The starting design is a 70-residue minibinder set against an NAD(P)-binding domain-containing protein from Candidatus Woesebacteria.

Target: MVEIIGHGDIASALFKAAESSVGLKEGRVYIAAGVSNPNPLPESEYQREKELLIQLAQRKDLQDLQVVYFSTLRIDAQVRYSQHKMEMEGLVKSLFPHYTIARLGIITWGDNPHTTIGFLRERVIRREPFKVREVTRDVVELDGFIQQVNRIPRSNCVVEIHGQVMTEREIFRKYVSADYPLP

Starting design: MRVYSKEEDEERMREILRPQLKELAKATKDPELAKAAEKLLEEMEKMDFNELVVKVIELLREYEEEKEKS

Predicted structure:
Amino acid sequence: MVEIIGHGDIASALFKAAESSVGLKEGRVYIAAGVSNPNPLPESEYQREKELLIQLAQRKDLQDLQVVYFSTLRIDAQVRYSQHKMEMEGLVKSLFPHYTIARLGIITWGDNPHTTIGFLRERVIRREPFKVREVTRDVVELDGFIQQVNRIPRSNCVVEIHGQVMTEREIFRKYVSADYPLP
Amino acid sequence: MRVYSKEEDEERMREILRPQLKELAKATKDPELAKAAEKLLEEMEKMDFNELVVKVIELLREYEEEKEKS
Repeated sequence: MVEIIGHGDIASALFKAAESSVGLKEGRVYIAAGVSNPNPLPESEYQREKELLIQLAQRKDLQDLQVVYFSTLRIDAQVRYSQHKMEMEGLVKSLFPHYTIARLGIITWGDNPHTTIGFLRERVIRREPFKVREVTRDVVELDGFIQQVNRIPRSNCVVEIHGQVMTEREIFRKYVSADYPLP
Repeated sequence: MRVYSKEEDEERMREILRPQLKELAKATKDPELAKAAEKLLEEMEKMDFNELVVKVIELLREYEEEKEKS
């Protein structure tokens, strides 16, 4: 049995894989319904995810399944998004007998305008100002994401899903625009 | 892909959180917040990890509110 909870870019990738010849490992519930906007949000949005996890933990049909929760590689306790995800990781570990926390960085697919790539694409389309910082990011492609998800072991663990480490300038040139002027 | 047991990950996370708590204790203008951060630093190696995360987040949110007022 495979159950996918959520409707965003992570969930869409998982649904696509489940319908493809690649497939997804059986006996799992993929929780891909969490907060996906790294910018500050009303506290009700963070509370909504917490309440979802508590509700899922009351489903007895999930007790024998491996819960896979998607979190972030961005561990910055001063950032509200990171605080929220760390709190949710703790909740998952306390609520579910069989779990994996899967942390990931920047995805290259989907249409979420709050991801690094989505945000930059919107700025270019609207010709609005933006900054490309001199930092690096961990960037994962769809196929590599699915391959790593299917390699998650059956044990209670934390996994870090990695792709290529790239500068924000390299990310912009590869995924947003090859020739748009940058300062 | 990197795989960590619960215990391995929690140790890694304590190592990540420790300097952030030290920075909070130095940066805050609120002496009660600084005192709470120092106490947490003394206790963090022996605390339940989920309890530690909750307390760290509580202190960091208090500090964020302090910064918003300045």

All structures and binding changes here are computed, not measured.

The binder's first strand pairs with the target backbone at Val158 and Glu160. Along its first helix, Asp9, Glu10 and Arg12 form salt bridges with target Arg103, Lys93 and Glu160, respectively. Binder Met13, Ile16, Leu17 and third-helix Val53 cover target Ile75 and Met86. Each mutant is compared with the parent, the best design so far.

## Mutant 1

How would affinity compare if the parent carried Tyr4Trp/Lys6Phe?

Prediction: Lower, so the parent stays. Trp4 keeps the strand's hydrogen bond to target Val158, and Phe6 rests against target Tyr99, Asn156 and Cys157. However, binder Asn50 loses target Gly90, so the larger rings may shift how the binder sits.

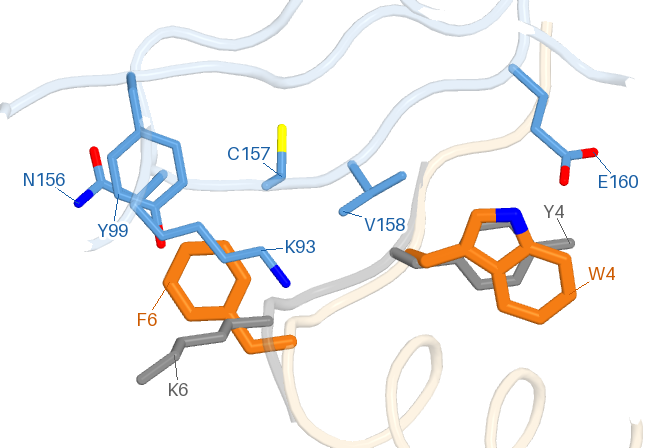
Tyr4Trp/Lys6Phe near target Tyr99, Val158 and Glu160, with old side chains gray, new ones orange and target residues blue. Dashes in these pictures mark polar contacts in a single prediction; the text counts only contacts that most of the models share.

## Mutant 2

What does Met1Ser/Phe49Tyr do to affinity?

Prediction: Nothing discernible, and the parent stays. Ser1 gives up methionine's contacts with target Gln148, Arg151, Ile152 and Val159, while position 49 remains peripheral. The terminal packing may be dispensable, or offset by a new hydrogen bond from binder Gln20 to target Ile75.

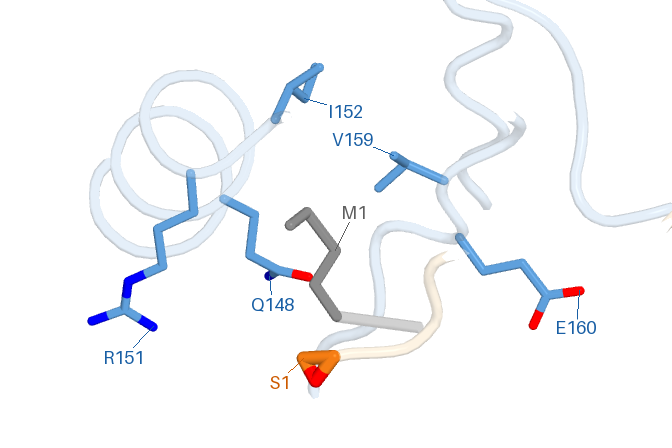
Met1Ser near target Gln148, Arg151, Ile152 and Val159.

## Mutant 3

Does Asp30Ser/Tyr63Ile bind worse than the parent?

Prediction: No, it binds better and becomes the parent. Neither position, in a loop and the third helix respectively, steadily contacts the target before or after. Elsewhere, binder Gln20 gains a hydrogen bond to the target's Ile75 backbone and contact with its Asp76, while binder Lys6 settles against target Lys93. The benefit seems indirect and cannot be assigned to either change.

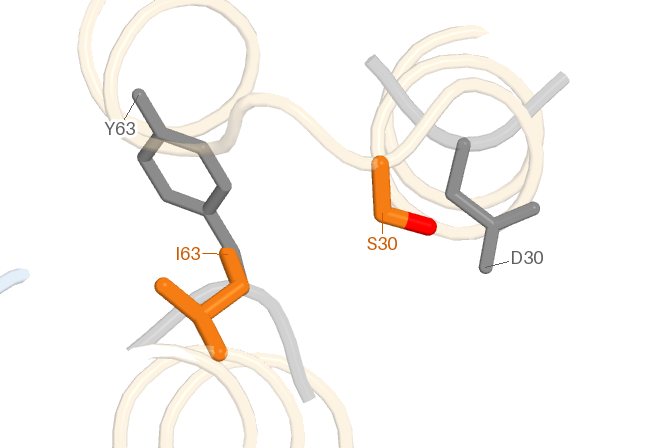
Asp30Ser/Tyr63Ile, with no target residue close enough to show.

## Mutant 4

Is Asp9Gly positive, negative or null for affinity?

Prediction: Strongly negative, so it is dropped. Glycine loses aspartate's salt bridge to target Arg103 and most of its contact with target Val158. These apparently outweigh any repulsion from nearby target Glu89. Glycine may also loosen the first helix.

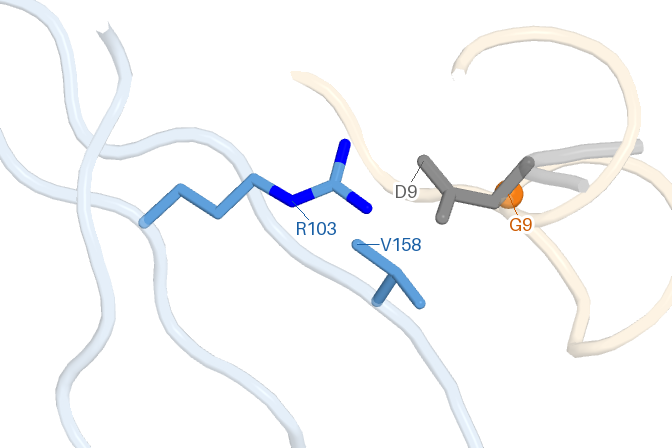
Asp9Gly beside target Arg103 and Val158.

## Mutant 5

Imagine the parent with Lys6Ala/Gln20Glu: how does affinity compare?

Prediction: It is lower, and the parent stands. Ala6 no longer reaches target Lys93. Further along the first helix, Glu20 loses glutamine's hydrogen bonds to the target backbone at Ile75 and Ala77, and brings negative charge near target Asp76. Either change could be responsible.

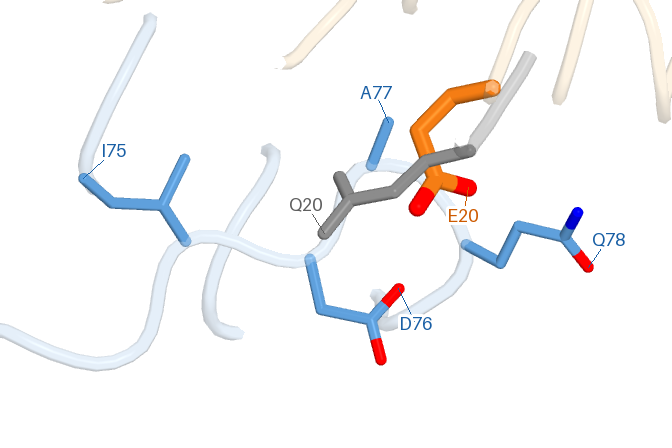
Gln20Glu beside target Ile75, Asp76, Ala77 and Gln78.

## Mutant 6

How does Val56Leu affect affinity?

Prediction: There is no clear effect, and valine stays. In the third helix, valine touches target Ala77 and Gln83, whereas leucine makes no lasting contact. That packing probably contributes little.

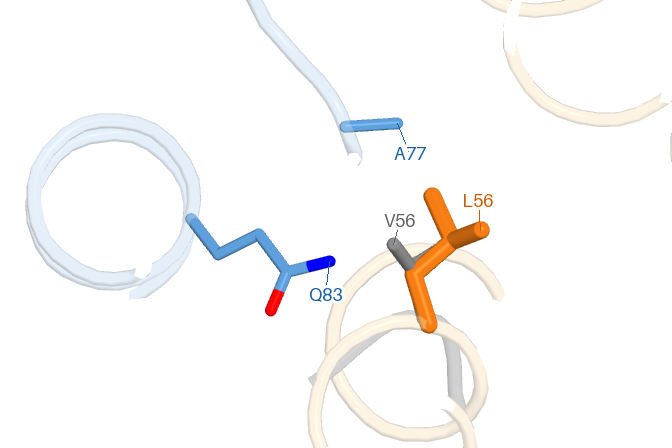
Val56Leu near target Ala77 and Gln83.

## Mutant 7

Is Val3Arg/Gln20Glu a weaker binder than the parent?

Prediction: Yes, so it is set aside. On the strand, Arg3 keeps target Pro153 but loses Cys157 and Val159, a nonpolar patch that likely suits valine better. Glu20 again approaches the like-charged target Asp76 and loses the bond to target Ile75, though the one to Ala77 survives. Glutamate is a recurring suspect, but is not tested alone.

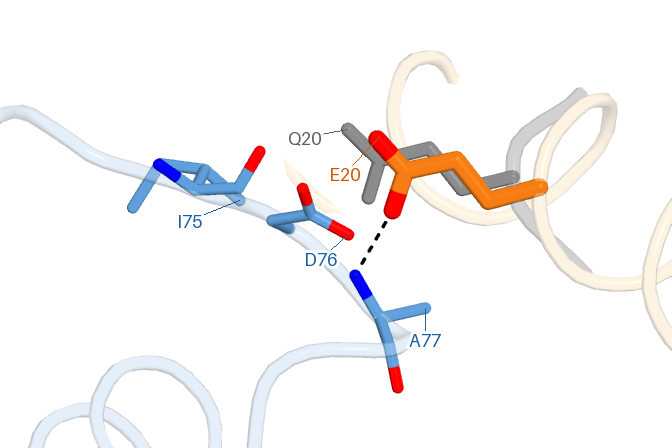
Gln20Glu against target Ile75, Asp76 and Ala77.

## Mutant 8

Would you rate Arg12Asn positive, negative or null for affinity?

Prediction: Negative, most likely, and arginine stays. Short, neutral asparagine loses the salt bridge to target Glu160 and finds no replacement. That pairing appears worth the cost of placing arginine near the positive target Arg103.

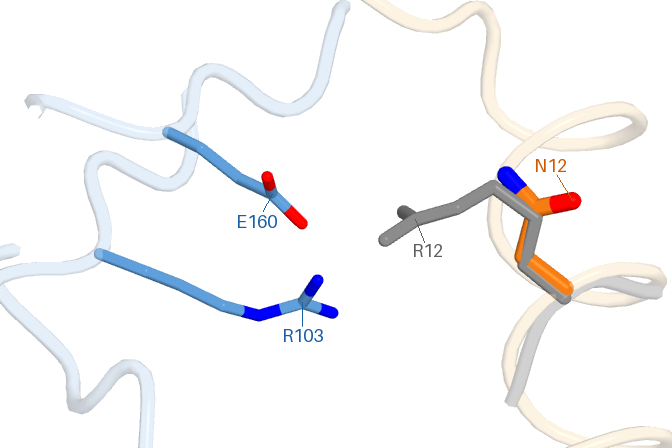
Arg12Asn near target Arg103 and Glu160.

## Mutant 9

If only Leu60Val separates a mutant from the parent, how does its affinity compare?

Prediction: It is higher, making this the new parent. Leucine in the third helix leans on target Gln78 and Arg80, while valine merely grazes target Ala77, Gln78 and Gln83. Binder Val56 and Ile57 also shed some packing. A smaller side chain might ease crowding, but the contacts do not explain the gain.

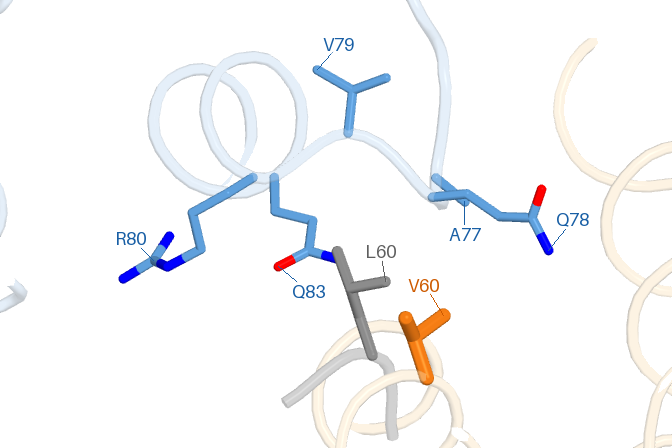
Leu60Val near target Ala77, Gln78, Arg80 and Gln83.

## Mutant 10

What is the effect of Arg2Asn on affinity?

Prediction: None is discernible, so the parent stays. The strand's backbone bond to target Glu160 persists, and a hydrogen bond to target His162 replaces packing against it. The backbone probably matters most here.

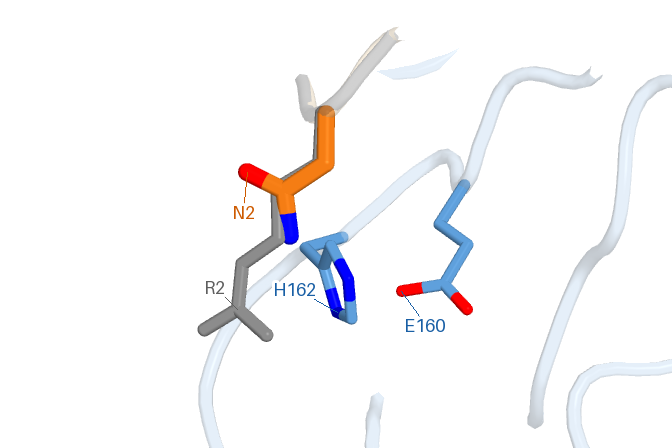
Arg2Asn beside target Glu160 and His162.

## Mutant 11

Does Lys6Ser weaken binding?

Prediction: No, it is equivalent, and lysine is retained. Serine hydrogen-bonds to target Lys93 where lysine lay against it, while binder Asn50 loses target Gly90. These shifts may be minor or may cancel.

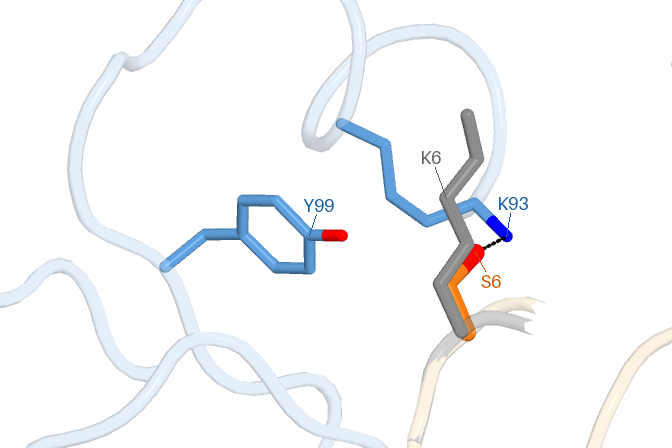
Lys6Ser near target Lys93 and Tyr99.

## Mutant 12

Does Arg2Lys/Phe49Tyr count as positive, negative or null for affinity?

Prediction: Probably null, leaving the parent in place. Lys2 preserves arginine's contacts with target Glu160 and His162, and Tyr49 only brushes target Met86 and Lys93. Both changes are conservative, and contacts lost by binder Leu17 and Asn50 carry no evident cost.

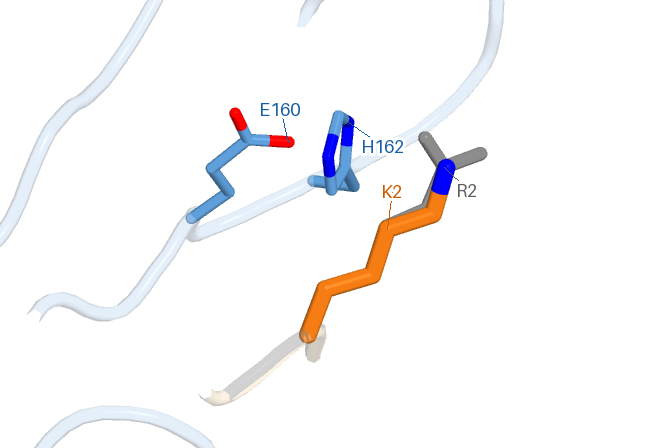
Arg2Lys beside target Glu160 and His162.

## Mutant 13

How would a version with Arg2Thr/Glu10Gln compare in affinity?

Prediction: Roughly unchanged, and it is not carried forward. Thr2 maintains strand pairing and hydrogen-bonds to target His162. Neutral Gln10 gives up the salt bridge to target Lys93, which suggests that bridge is dispensable, although new packing by binder Ile57 and Val60 could compensate.

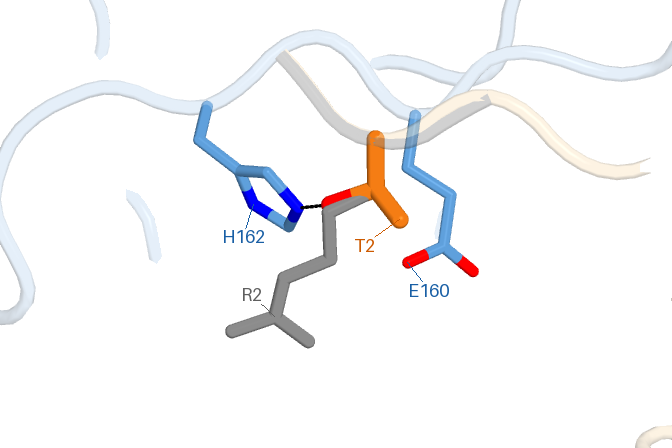
Arg2Thr beside target Glu160 and His162.

## Mutant 14

What happens to affinity with Glu10Tyr/Ile57Val?

Prediction: No discernible shift, so the parent remains. The smaller Val57 still reaches target Gln83 from the third helix. Tyr10 only skims target Lys93, again suggesting that glutamate's salt bridge adds little.

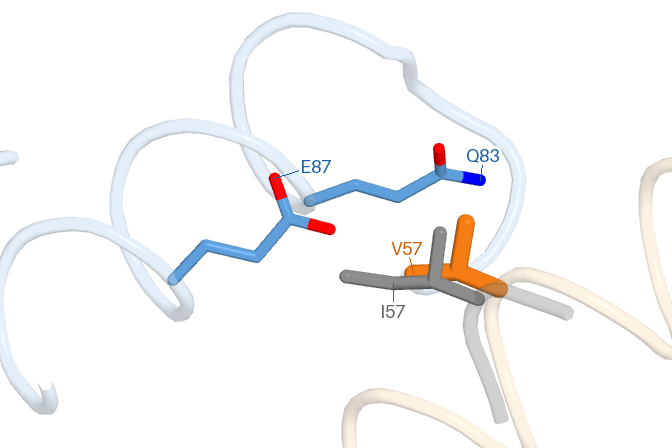
Ile57Val near target Gln83 and Glu87.

## Mutant 15

Is Tyr4Leu/Gln20Asn worse at binding than the parent?

Prediction: Yes, far worse, and it is discarded. Leu4 keeps the backbone bond to target Val158 but loses the ring's packing against target Glu160. Asn20, a carbon shorter than glutamine, touches target Ala77 but forms neither hydrogen bond to that loop. Binder Lys6 and Glu10 also lose target Lys93. The two changes' shares of the damage cannot be separated.

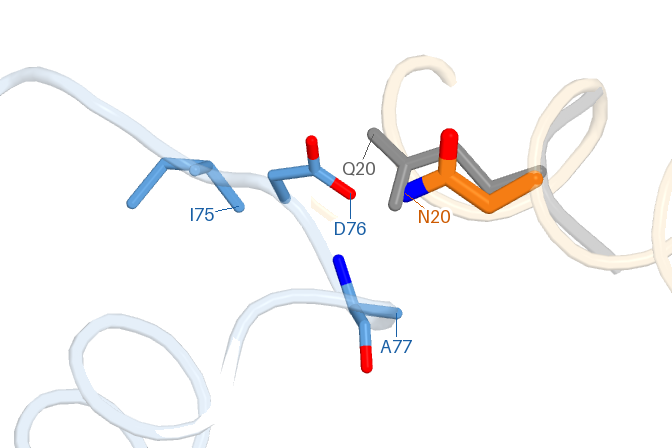
Gln20Asn beside target Ile75, Asp76 and Ala77.

## What this target wants

The best design overall carries Asp30Ser/Leu60Val/Tyr63Ile. It is predicted to bind better than the start, with a confidently modelled interface.

Final design: MRVYSKEEDEERMREILRPQLKELAKATKSPELAKAAEKLLEEMEKMDFNELVVKVIELVREIEEEKEKS

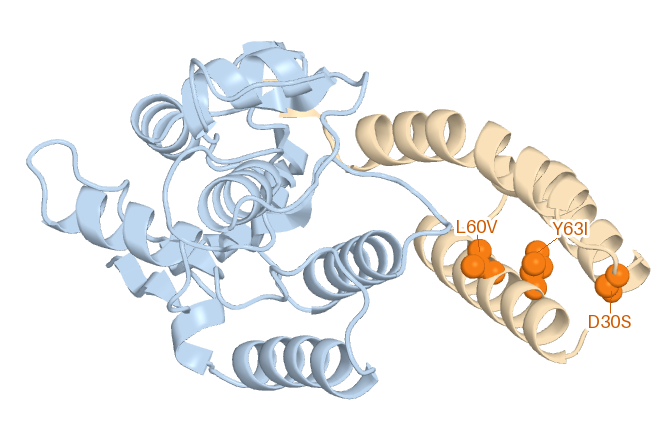
The final complex, with the target pale blue, the binder pale orange and Asp30Ser/Leu60Val/Tyr63Ile as orange spheres.

The predictions most clearly favor an acidic binder residue 9 facing target Arg103 and a long, basic residue 12 facing target Glu160. Evidence from paired changes also supports tyrosine at 4, compact nonpolar valine at 3, and glutamine at 20, whose neutral amide reaches the target's loop backbone. The binder's hydrophobic Met13, Ile16, Leu17 and Val53 remain in the interface but are untested.

The predicted gains come from the binder's periphery: a smaller valine at 60, and Ser30 together with Ile63. Positions 1, 2, 10, 49, 56 and 57 tolerate the changes tried, and position 6 accepts serine. The predictions argue against breaking the salt bridges at 9 and 12 and, less certainly, against arginine at 3, tryptophan or leucine at 4, and an acidic or shorter side chain at 20.